Target, Mini-ribonuclease 3 from Eubacteriales: MHNQQTEIEYDLDALIRNRFALEQQDIRTYSPLTLAYVGDAIYELILRSIVVRQGNKQVNKLHRQASRFAKAQAQSEMVETLFPLLLEEEVQIYKRGRNAKSYTTAKNASVNDYRRATGFEALMGYLYLNGNTQRLVELVKTAVESYTPEEHTGMETRNRCEQRQIKEEV
Binder, the starting minibinder of 64 residues: MLSLDELLERLDRALRRYYRGDPEGMKPFRRYSREFRRRIKGMSPEERREAYRRLMKIAREARQ

Predicted starting complex, target first:
């Protein structure tokens, strides 16, 4: 007889909710900054888990590896890569996060990177809190494997002006 | 070396496999996304915008 029931998947969020007797809420009503607050932490945890398992290295080298993927500029480029893969609801969560902070210096190219990074983190937090952990890890895998850190190339990213010229399609 | 049109066609195919539920669509997407980003760096701002518009249209259609 074929078992038609899905195995119960435990994830960290569900374990926390159960052990602390926390109610489930519709996390779509959470502010995007709350989602980004969680997303920043869970994304960092995923990155550190990856770099630690890739090799037994001095902790300074592990930290440097992980931080290359955690910078706002890196997350901004990663979300450009991810955007074609995003489902409609994921796009909306990202845009809410991207538009959440009041950056009064909108002319600064780094401000655009911070806005996109906040959107990226809001998406990560949403997926984690919504129990979409497999989706979360798959998106992180695509982002990390598609991104080339700039710190160790002879090329510098001269494209900040060009990134400002790209319209908000992402 | 692929042309931009061929690159977008490869991305289109990868995204269609992906949205149909074939996880094997992600590997070519990662590869061709990296190449796409390299290719548009050498383009004018107008050409880059058009290349991105073509990719976003492909993605929207693949989602449906």
């Amino acid at each position: 007889m074929h078992n038609q029931q899905t195995e119960i998947e435990y994830d960290l969020d569900a374990l926390i909710r159960n052990r602390f007797a926390l109610e489930q809420q519709d996390i779509r009503t959470y502010s995007p900054l709350t989602l980004a607050y969680v997303g920043d932490a869970i994304y960092e945890l995923i990155l550190r888990s990856i770099v630690v398992r890739q090799g037994n290295k001095q902790v300074n080298k592990l930290h440097r590896q992980a931080s290359r993927f955690a910078k706002a500029q890196a997350q901004s480029e990663m979300v450009e890569t991810l955007f074609p893969l995003l489902l409609e609801e994921e796009v909306q969560i990202y845009k809410r996060g991207r538009n959440a902070k009041s950056y009064t210096t909108a002319k600064n190219a780094s401000v655009n990177d911070y806005r996109r990074a906040t959107g990226f983190e809001a998406l990560m937090g949403y997926l984690y809190l919504n129990g979409n952990t497999q989706r979360l890890v798959e998106l992180v895998k695509t982002a990390v494997e598609s991104y080339t850190p700039e710190e160790h190339t002879g090329m510098e990213t001269r494209n900040r002006c060009e990134q400002r010229q790209i319209k908000e399609e992402v | 070396m692929l042309s931009l049109d061929e690159l977008l066609e490869r991305l289109d195919r990868a995204l269609r496999r992906y949205y149909r539920g074939d996880p094997e669509g992600m590997k070519p997407f990662r590869r061709y996304s990296r190449e796409f980003r390299r290719r548009i760096k050498g383009m004018s701002p107008e050409e880059r915008r058009e290349a991105y518009r073509r990719l976003m249209k492909i993605a929207r259609e693949a989602r449906q």

The binder is a small bundle of three helices. Its helix 1 and helix 3 lie against a greasy ridge on the target, formed by Phe83, Pro84 and Leu85 at a helix end and Leu86 and Leu87 in the loop that follows. Its helix 2 runs between two acidic patches of the target: Glu77 and Glu80 beside Thr81, and Glu138 and Glu145 beside Thr142 and Ser146.

In the starting binder, Leu15, Tyr18, Tyr19, Phe29 and Met56 covered the ridge, while Arg30 and Arg37 paired with the acids. Structures and outcomes alike were computed, not measured: a structure prediction model supplied the interface scores that were compared for each change. The starting binder was the first working design.

### Design 1: Lys41Glu/Arg49Gly

This design was far inferior to the working design by the score, so the starting binder was kept. Lys41, late in helix 2, had no lasting target contact, and Arg49, in helix 3, only grazed the target's Gln165. The model gave no trustworthy placement for the new side chains. Those slight contacts do not explain so large a drop; the loss of positive charge opposite an acidic target may have contributed.

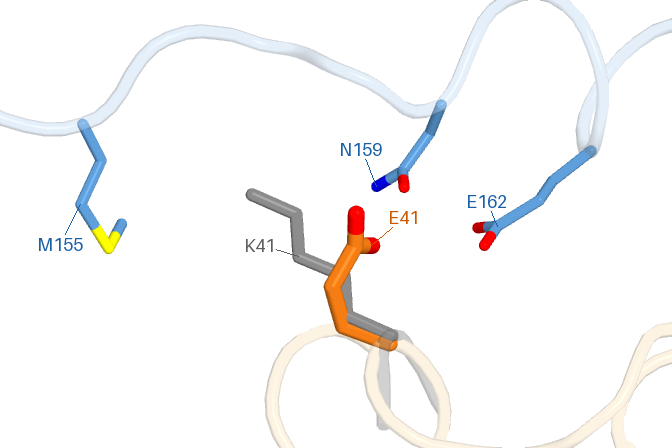
Lys41Glu laid onto the earlier design's pose, near the target's Met155, Asn159 and Glu162, with the old side chain gray, the new one orange and target residues blue. Here and below, any dashes link polar atoms that lie close in one sampled model; the text counts only contacts that most of the models share.

### Design 2: Tyr18Gln/Phe29Leu

By the score, this pair was far inferior, and neither mutation was carried forward. Tyr18 had packed on the target's Leu85 and hydrogen-bonded to its backbone and to Arg135. Phe29 had packed across Thr81, Pro84, Leu85 and Thr142. Again the predicted placement was too uncertain to read new contacts. Both mutations removed an aromatic ring from a greasy surface, which probably hurt, though the pair cannot say which loss mattered more.

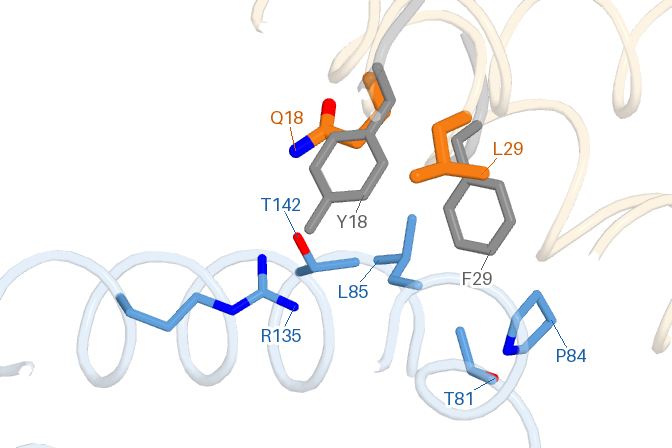
Tyr18Gln and Phe29Leu laid onto the earlier design's pose, with the target's Thr81, Pro84, Leu85, Arg135 and Thr142.

### Design 3: Ser33Phe

Alone on the starting binder, this mutation was inferior by the score and was dropped. Ser33, in the middle of helix 2, had just brushed the target's Thr81; Phe33 packed on it properly. Nearby, however, Phe29 lost its packing on Thr142 and Arg30 lost its salt bridge with Glu138. The bulky ring may have gained its own contact at its neighbors' expense.

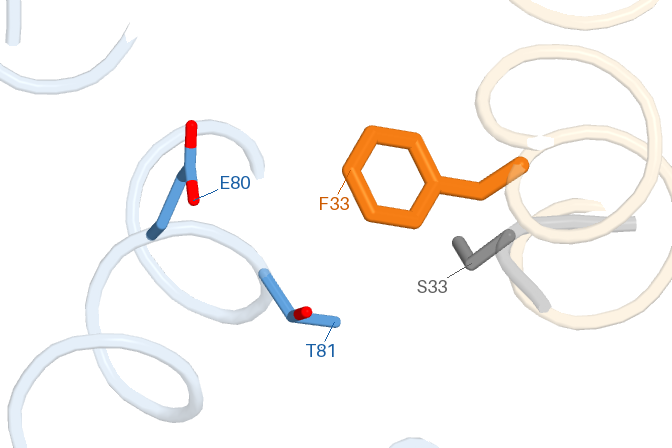
Ser33Phe beside the target's Glu80 and Thr81.

### Design 4: Arg30Gln/Ala59Gly

The score put this design below the working one: it was inferior, and the starting binder remained in place. Arg30 had formed salt bridges with the target's Glu138 and Glu145, though close to the like-charged Lys141. Gln30 kept only packing on Ser146. In helix 3, Gly59 lost most of Ala59's packing on Pro84. The binder also shifted, and Tyr18 lost its listed contacts. Uncharged Gln could not replace the salt bridges, a likely cost, but the two mutations were not separated.

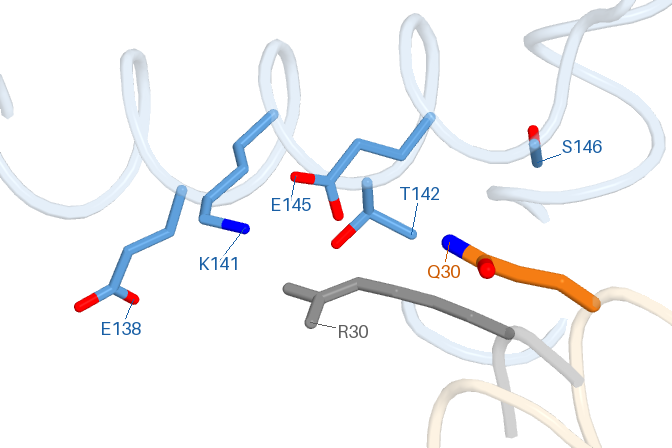
Arg30Gln with the target's Glu138, Lys141, Thr142, Glu145 and Ser146.

### Design 5: Met26Val/Ser33Phe

This design was superior by the score and became the working design. Met26, near the start of helix 2, had packed on the target's Leu85, Glu138 and Thr142; the shorter Val26 merely skimmed Thr142. Phe33 now packed on both Glu80 and Thr81. Phe29 and Arg30 lost the same contacts as when Ser33Phe was tried alone, yet the outcome reversed. Perhaps the smaller side chain at 26 helped helix 2 accommodate the large ring at 33.

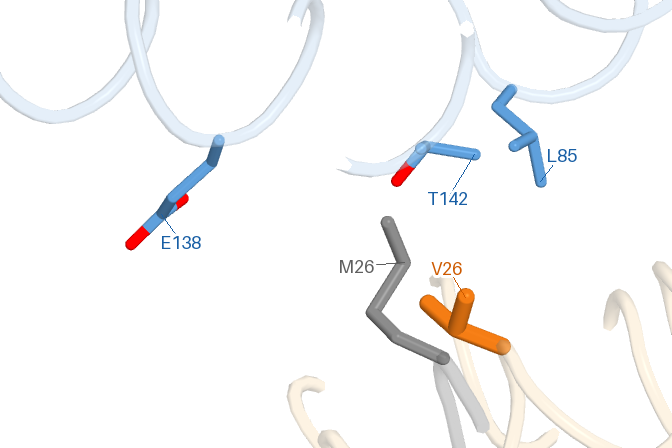
Met26Val with the target's Leu85, Glu138 and Thr142.

### Design 6: Tyr19Asn/Val26Ala/Phe33Ser/Lys41Arg

Together these four mutations were far inferior by the score, and the working design stood. Tyr19, in helix 1, had packed on the target's Leu85 and Leu87 and hydrogen-bonded to the backbone of Pro84 and Leu86. Asn19 held no steady contact. Ser33 gave up Phe33's packing, while Ala26 and Arg41 made only passing contacts. A small polar side chain suits the greasy ridge poorly, a plausible part of the loss, but the blame cannot be divided among the four.

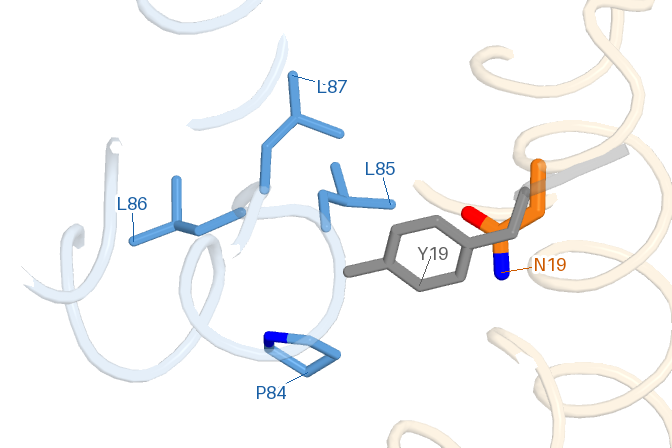
Tyr19Asn with the target's Pro84, Leu85, Leu86 and Leu87.

### Design 7: Leu15Met/Arg63Glu

Far inferior by the score, this pair left the working design unchanged. Leu15, in helix 1, had packed on the target's Pro84, and Arg63, near the end of helix 3, had hydrogen-bonded to the backbone of Leu86. No reliable placement emerged for either replacement. Glu63 brought negative charge close to the target's Glu88, a probable source of repulsion, but Leu15Met changed at the same time.

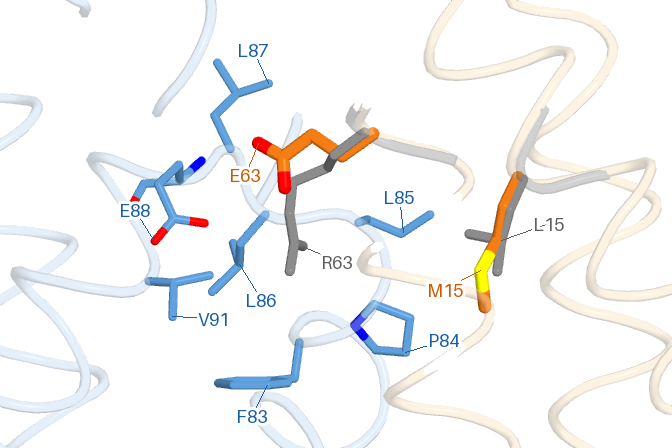
Leu15Met and Arg63Glu laid onto the earlier design's pose, with the target's Phe83, Pro84, Leu85, Leu86, Leu87, Glu88 and Val91.

### Design 8: Leu15Met

Tested by itself, this mutation was still far inferior by the score, and Leu15 stayed. Met15 packed on the target's Pro84 just as Leu15 had. Elsewhere, Met56 gained packing on Glu169 and Tyr18 lost its hydrogen bond to the backbone of Leu85. These modest changes do not account for so large a penalty. The lesson is that the model strongly preferred Leu here, even over another greasy side chain.

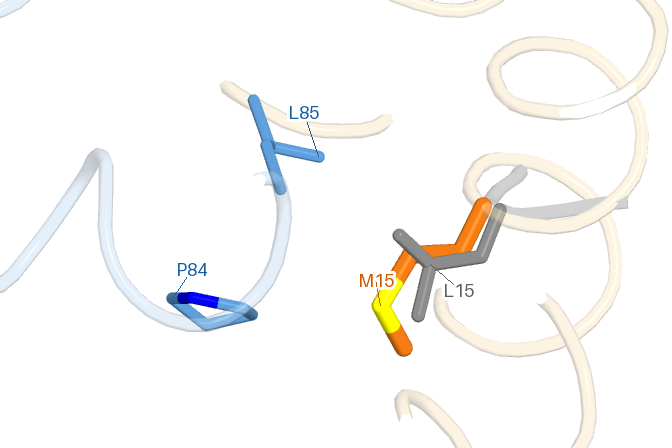
Leu15Met beside the target's Pro84 and Leu85.

### Design 9: Phe33Ser

Putting Ser back at position 33, with Val26 in place, was inferior by the score, so Phe33 remained. Phe33 had packed on the target's Glu80 and Thr81; Ser33 only touched Thr81 lightly. The lost packing surface is the likely reason. Read with the earlier designs, this shows that Phe33 helped when Val26 was present, although it had hurt beside Met26.

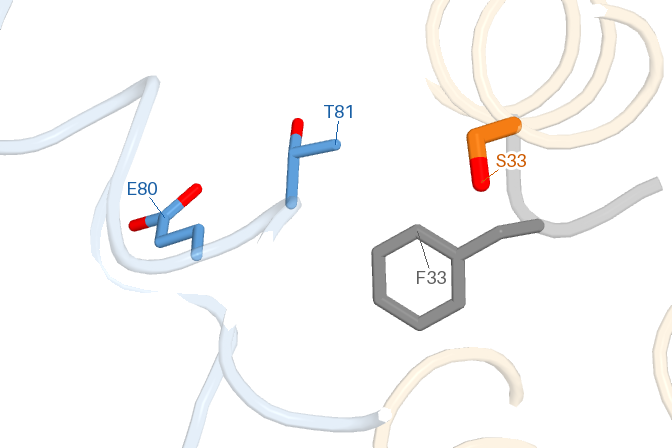
Phe33Ser with the target's Glu80 and Thr81.

### Design 10: Tyr18Val/Arg34Gln

This design was far inferior by the score and was set aside. Val18 still packed on the target's Leu85 but lost both of Tyr18's hydrogen bonds, to the Leu85 backbone and to Arg135. Arg34, farther along helix 2, had only grazed Ser146, and Gln34 did likewise. Val has neither a ring nor a polar group, which probably made it a poor stand-in for Tyr, though Arg34Gln may also have contributed.

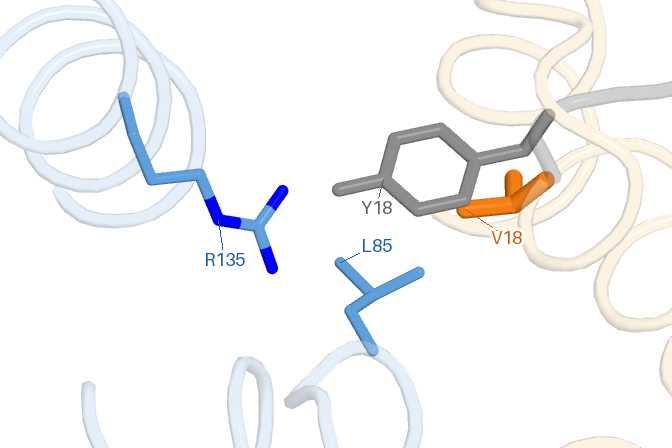
Tyr18Val with the target's Leu85 and Arg135.

### Design 11: Tyr18Trp/Arg63Lys

By the score this pair was inferior, and the working design kept Tyr18 and Arg63. Trp18 retained the hydrogen bond to the backbone of the target's Leu85 and added packing on Glu138 and Leu139, but lost the link to Arg135. Lys63 kept its hydrogen bond to the Leu86 backbone and gained a salt bridge with Glu88. Tyr52 lost its hydrogen bond to Glu80. The missing Arg135 link may have mattered, but the gains make this result hard to explain from contacts.

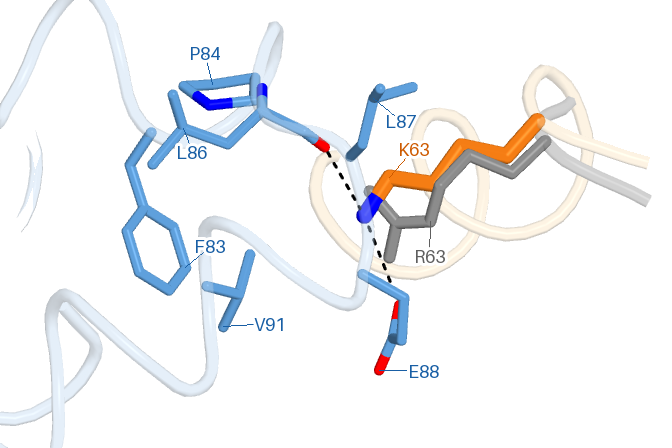
Arg63Lys with the target's Phe83, Pro84, Leu86, Leu87, Glu88 and Val91.

### Design 12: Arg30Ile

This single mutation was far superior by the score and entered the working design. Arg30 had held a salt bridge with the target's Glu145, hydrogen bonds around Glu145 and Ser146, and packing on Thr142. Ile30 kept only packing on Ser146, while neighboring Arg34 gained a hydrogen bond to that residue's backbone. A greasy side chain need not give up water as a charged one must, which may have helped, but the contacts do not explain a gain this large.

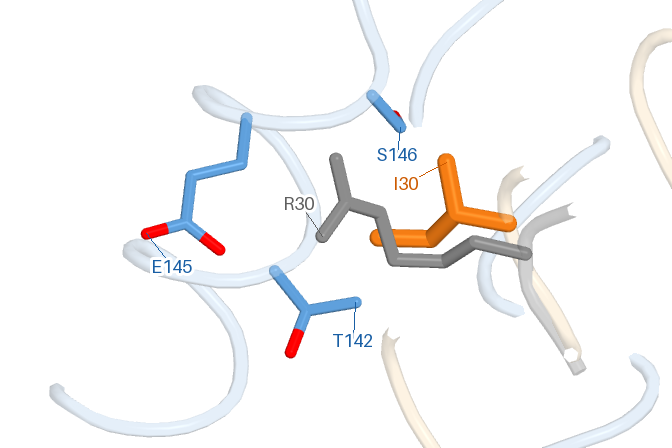
Arg30Ile with the target's Thr142, Glu145 and Ser146.

### Design 13: Tyr19Phe/Gly25Ala/Phe29Tyr/Tyr52Trp

The four mutations together were superior by the score and became part of the working design. Phe19 kept its packing on the target's Leu85 and Leu87 without Tyr19's hydrogen bonds to the backbone. Tyr29 kept Phe29's packing and added a hydrogen bond to the backbone of Thr81. Trp52, in helix 3, exchanged a hydrogen bond to Glu80 for packing on it. Ala25 touched nothing. All three contacting positions stayed aromatic, which fits the preserved packing, but no single mutation can be credited.

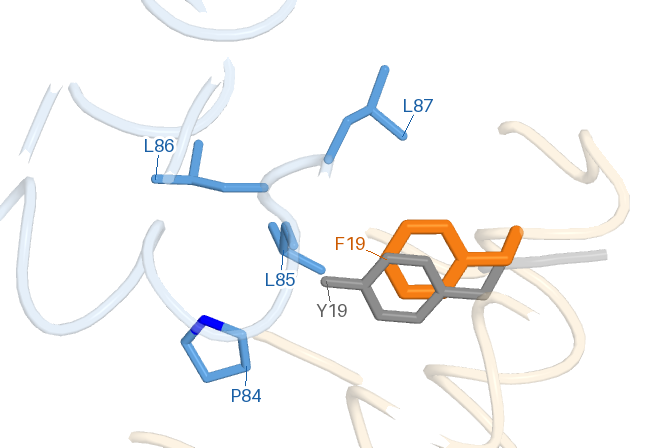
Tyr19Phe with the target's Pro84, Leu85, Leu86 and Leu87.

### Design 14: Val26Ile/Ile30Arg/Arg37Lys/Arg63Gln

This design was level with the working design by the score, so nothing was carried forward. Ile26 packed on the target's Thr142 as Val26 had. Arg30 regained a salt bridge with Glu145. Lys37 kept a salt bridge with Glu80 but lost the one with Glu77, and Gln63 kept the hydrogen bond to the Leu86 backbone. Much of the original chemistry survived, perhaps why the total held steady, though gains and losses could also have canceled.

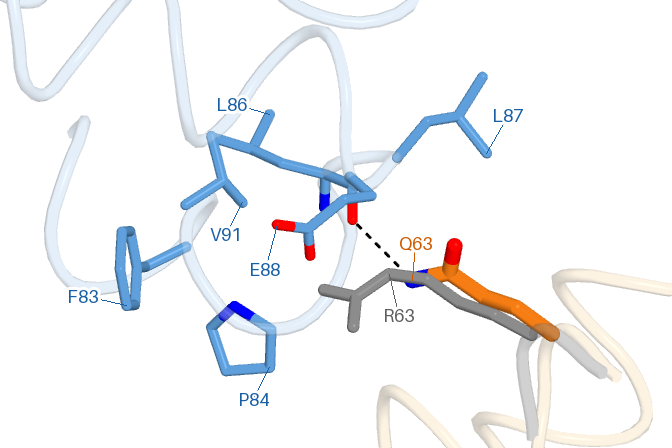
Arg63Gln with the target's Phe83, Pro84, Leu86, Leu87, Glu88 and Val91.

### Design 15: Phe19Met/Arg34Lys

Again the score was level, and Phe19 and Arg34 were retained. Met19 still packed on the target's Leu85 but lost Leu87. Lys34 packed on Ser146 without Arg34's hydrogen bonds to the backbone of Glu145 and Ser146. Leu15 gained packing on Leu85. Met19 remained greasy and Lys34 remained positive, which may be why the pair was tolerated.

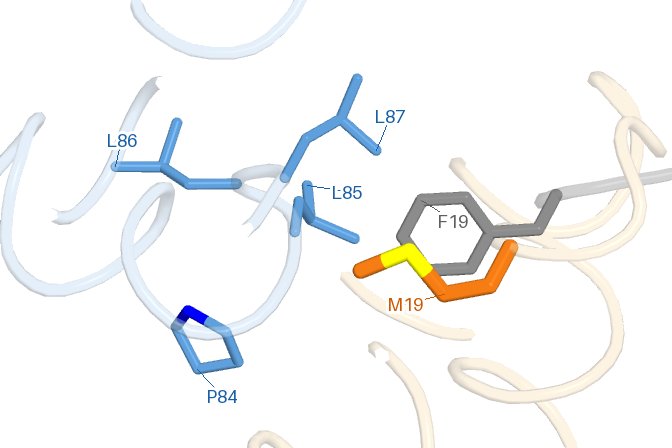
Phe19Met with the target's Pro84, Leu85, Leu86 and Leu87.

### Design 16: Leu15Met/Tyr29Phe/Arg37Tyr/Trp52Tyr

This combination was inferior by the score, and the working design was left as it was. Tyr37 packed on the target's Glu80, Gln163 and Ile166, but being uncharged it lost Arg37's salt bridges with Glu77 and Glu80, a likely cost. Phe29 lost the hydrogen bond to the Thr81 backbone, Tyr52 moved its packing from Glu80 to Glu169 and Val170, and Met15 barely met the ridge. Leu15Met had been harmful alone; the other shares remain unknown.

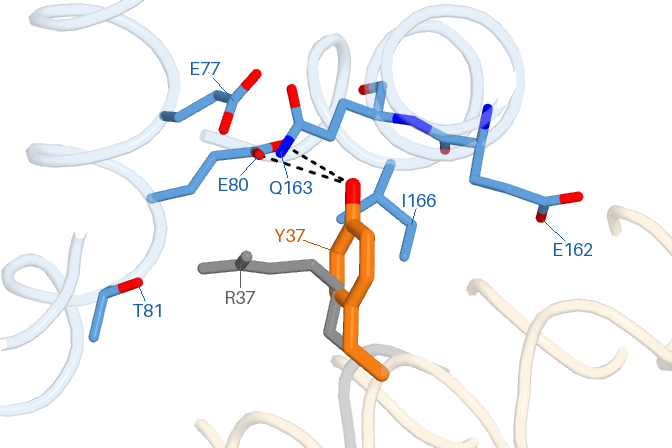
Arg37Tyr with the target's Glu77, Glu80, Thr81, Glu162, Gln163 and Ile166.

### The best design

The best design overall was the one reached with Tyr19Phe/Gly25Ala/Phe29Tyr/Tyr52Trp, which also carried Met26Val, Ser33Phe and Arg30Ile. It was far superior to the starting binder by the score, with a confidently predicted interface.

Final binder: MLSLDELLERLDRALRRYFRGDPEAVKPYIRYFREFRRRIKGMSPEERREAWRRLMKIAREARQ

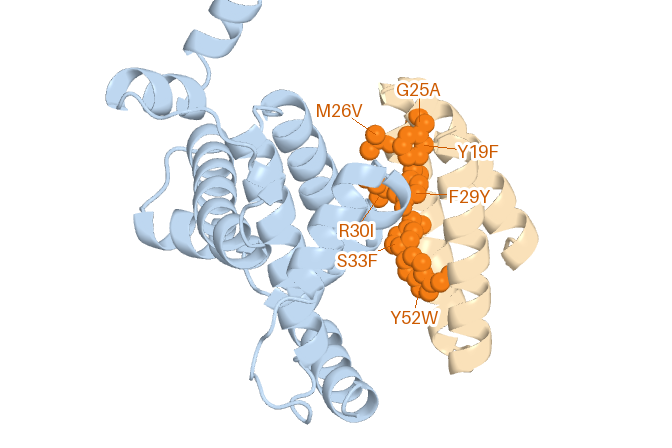
The whole final complex, with the target pale blue, the binder pale orange and the side chains that differ from the start shown as orange spheres.

### What this target wants from a binder

The predictions favor a greasy, largely aromatic face against the target's Pro84, Leu85 and Leu87. Leu15 is the clearest requirement, since Met alone was heavily penalized. Tyr is favored at 18, where Gln, Val and Trp all appeared in losing designs, though always with a second mutation. Position 19 should stay greasy: Phe was in a winning set and Met in a level one, while Asn was in a losing one. An aromatic residue also looks best at 29, with Tyr slightly better supported than Phe.

On helix 2, Phe33 is favored together with Val26, not with Met26. Ile30 gave a large predicted gain on its own, yet Arg30 reappeared in a level combination, so a positive charge there is not ruled out. Positive charge is better supported at 37, facing Glu77 and Glu80, where Lys was tolerated in combination and Tyr was not. At 34, Arg or Lys seems safer than Gln.

On helix 3, Trp52 and Ala59 are reasonable choices, but neither was tested alone. Arg63 can reach the Leu86 backbone; Gln did so in a level design, while Glu, close to the target's Glu88, is best avoided. More broadly, the predictions warn against small polar side chains on the greasy ridge and added negative charge near the target's acids, and they show that a longer list of contacts does not guarantee a better design.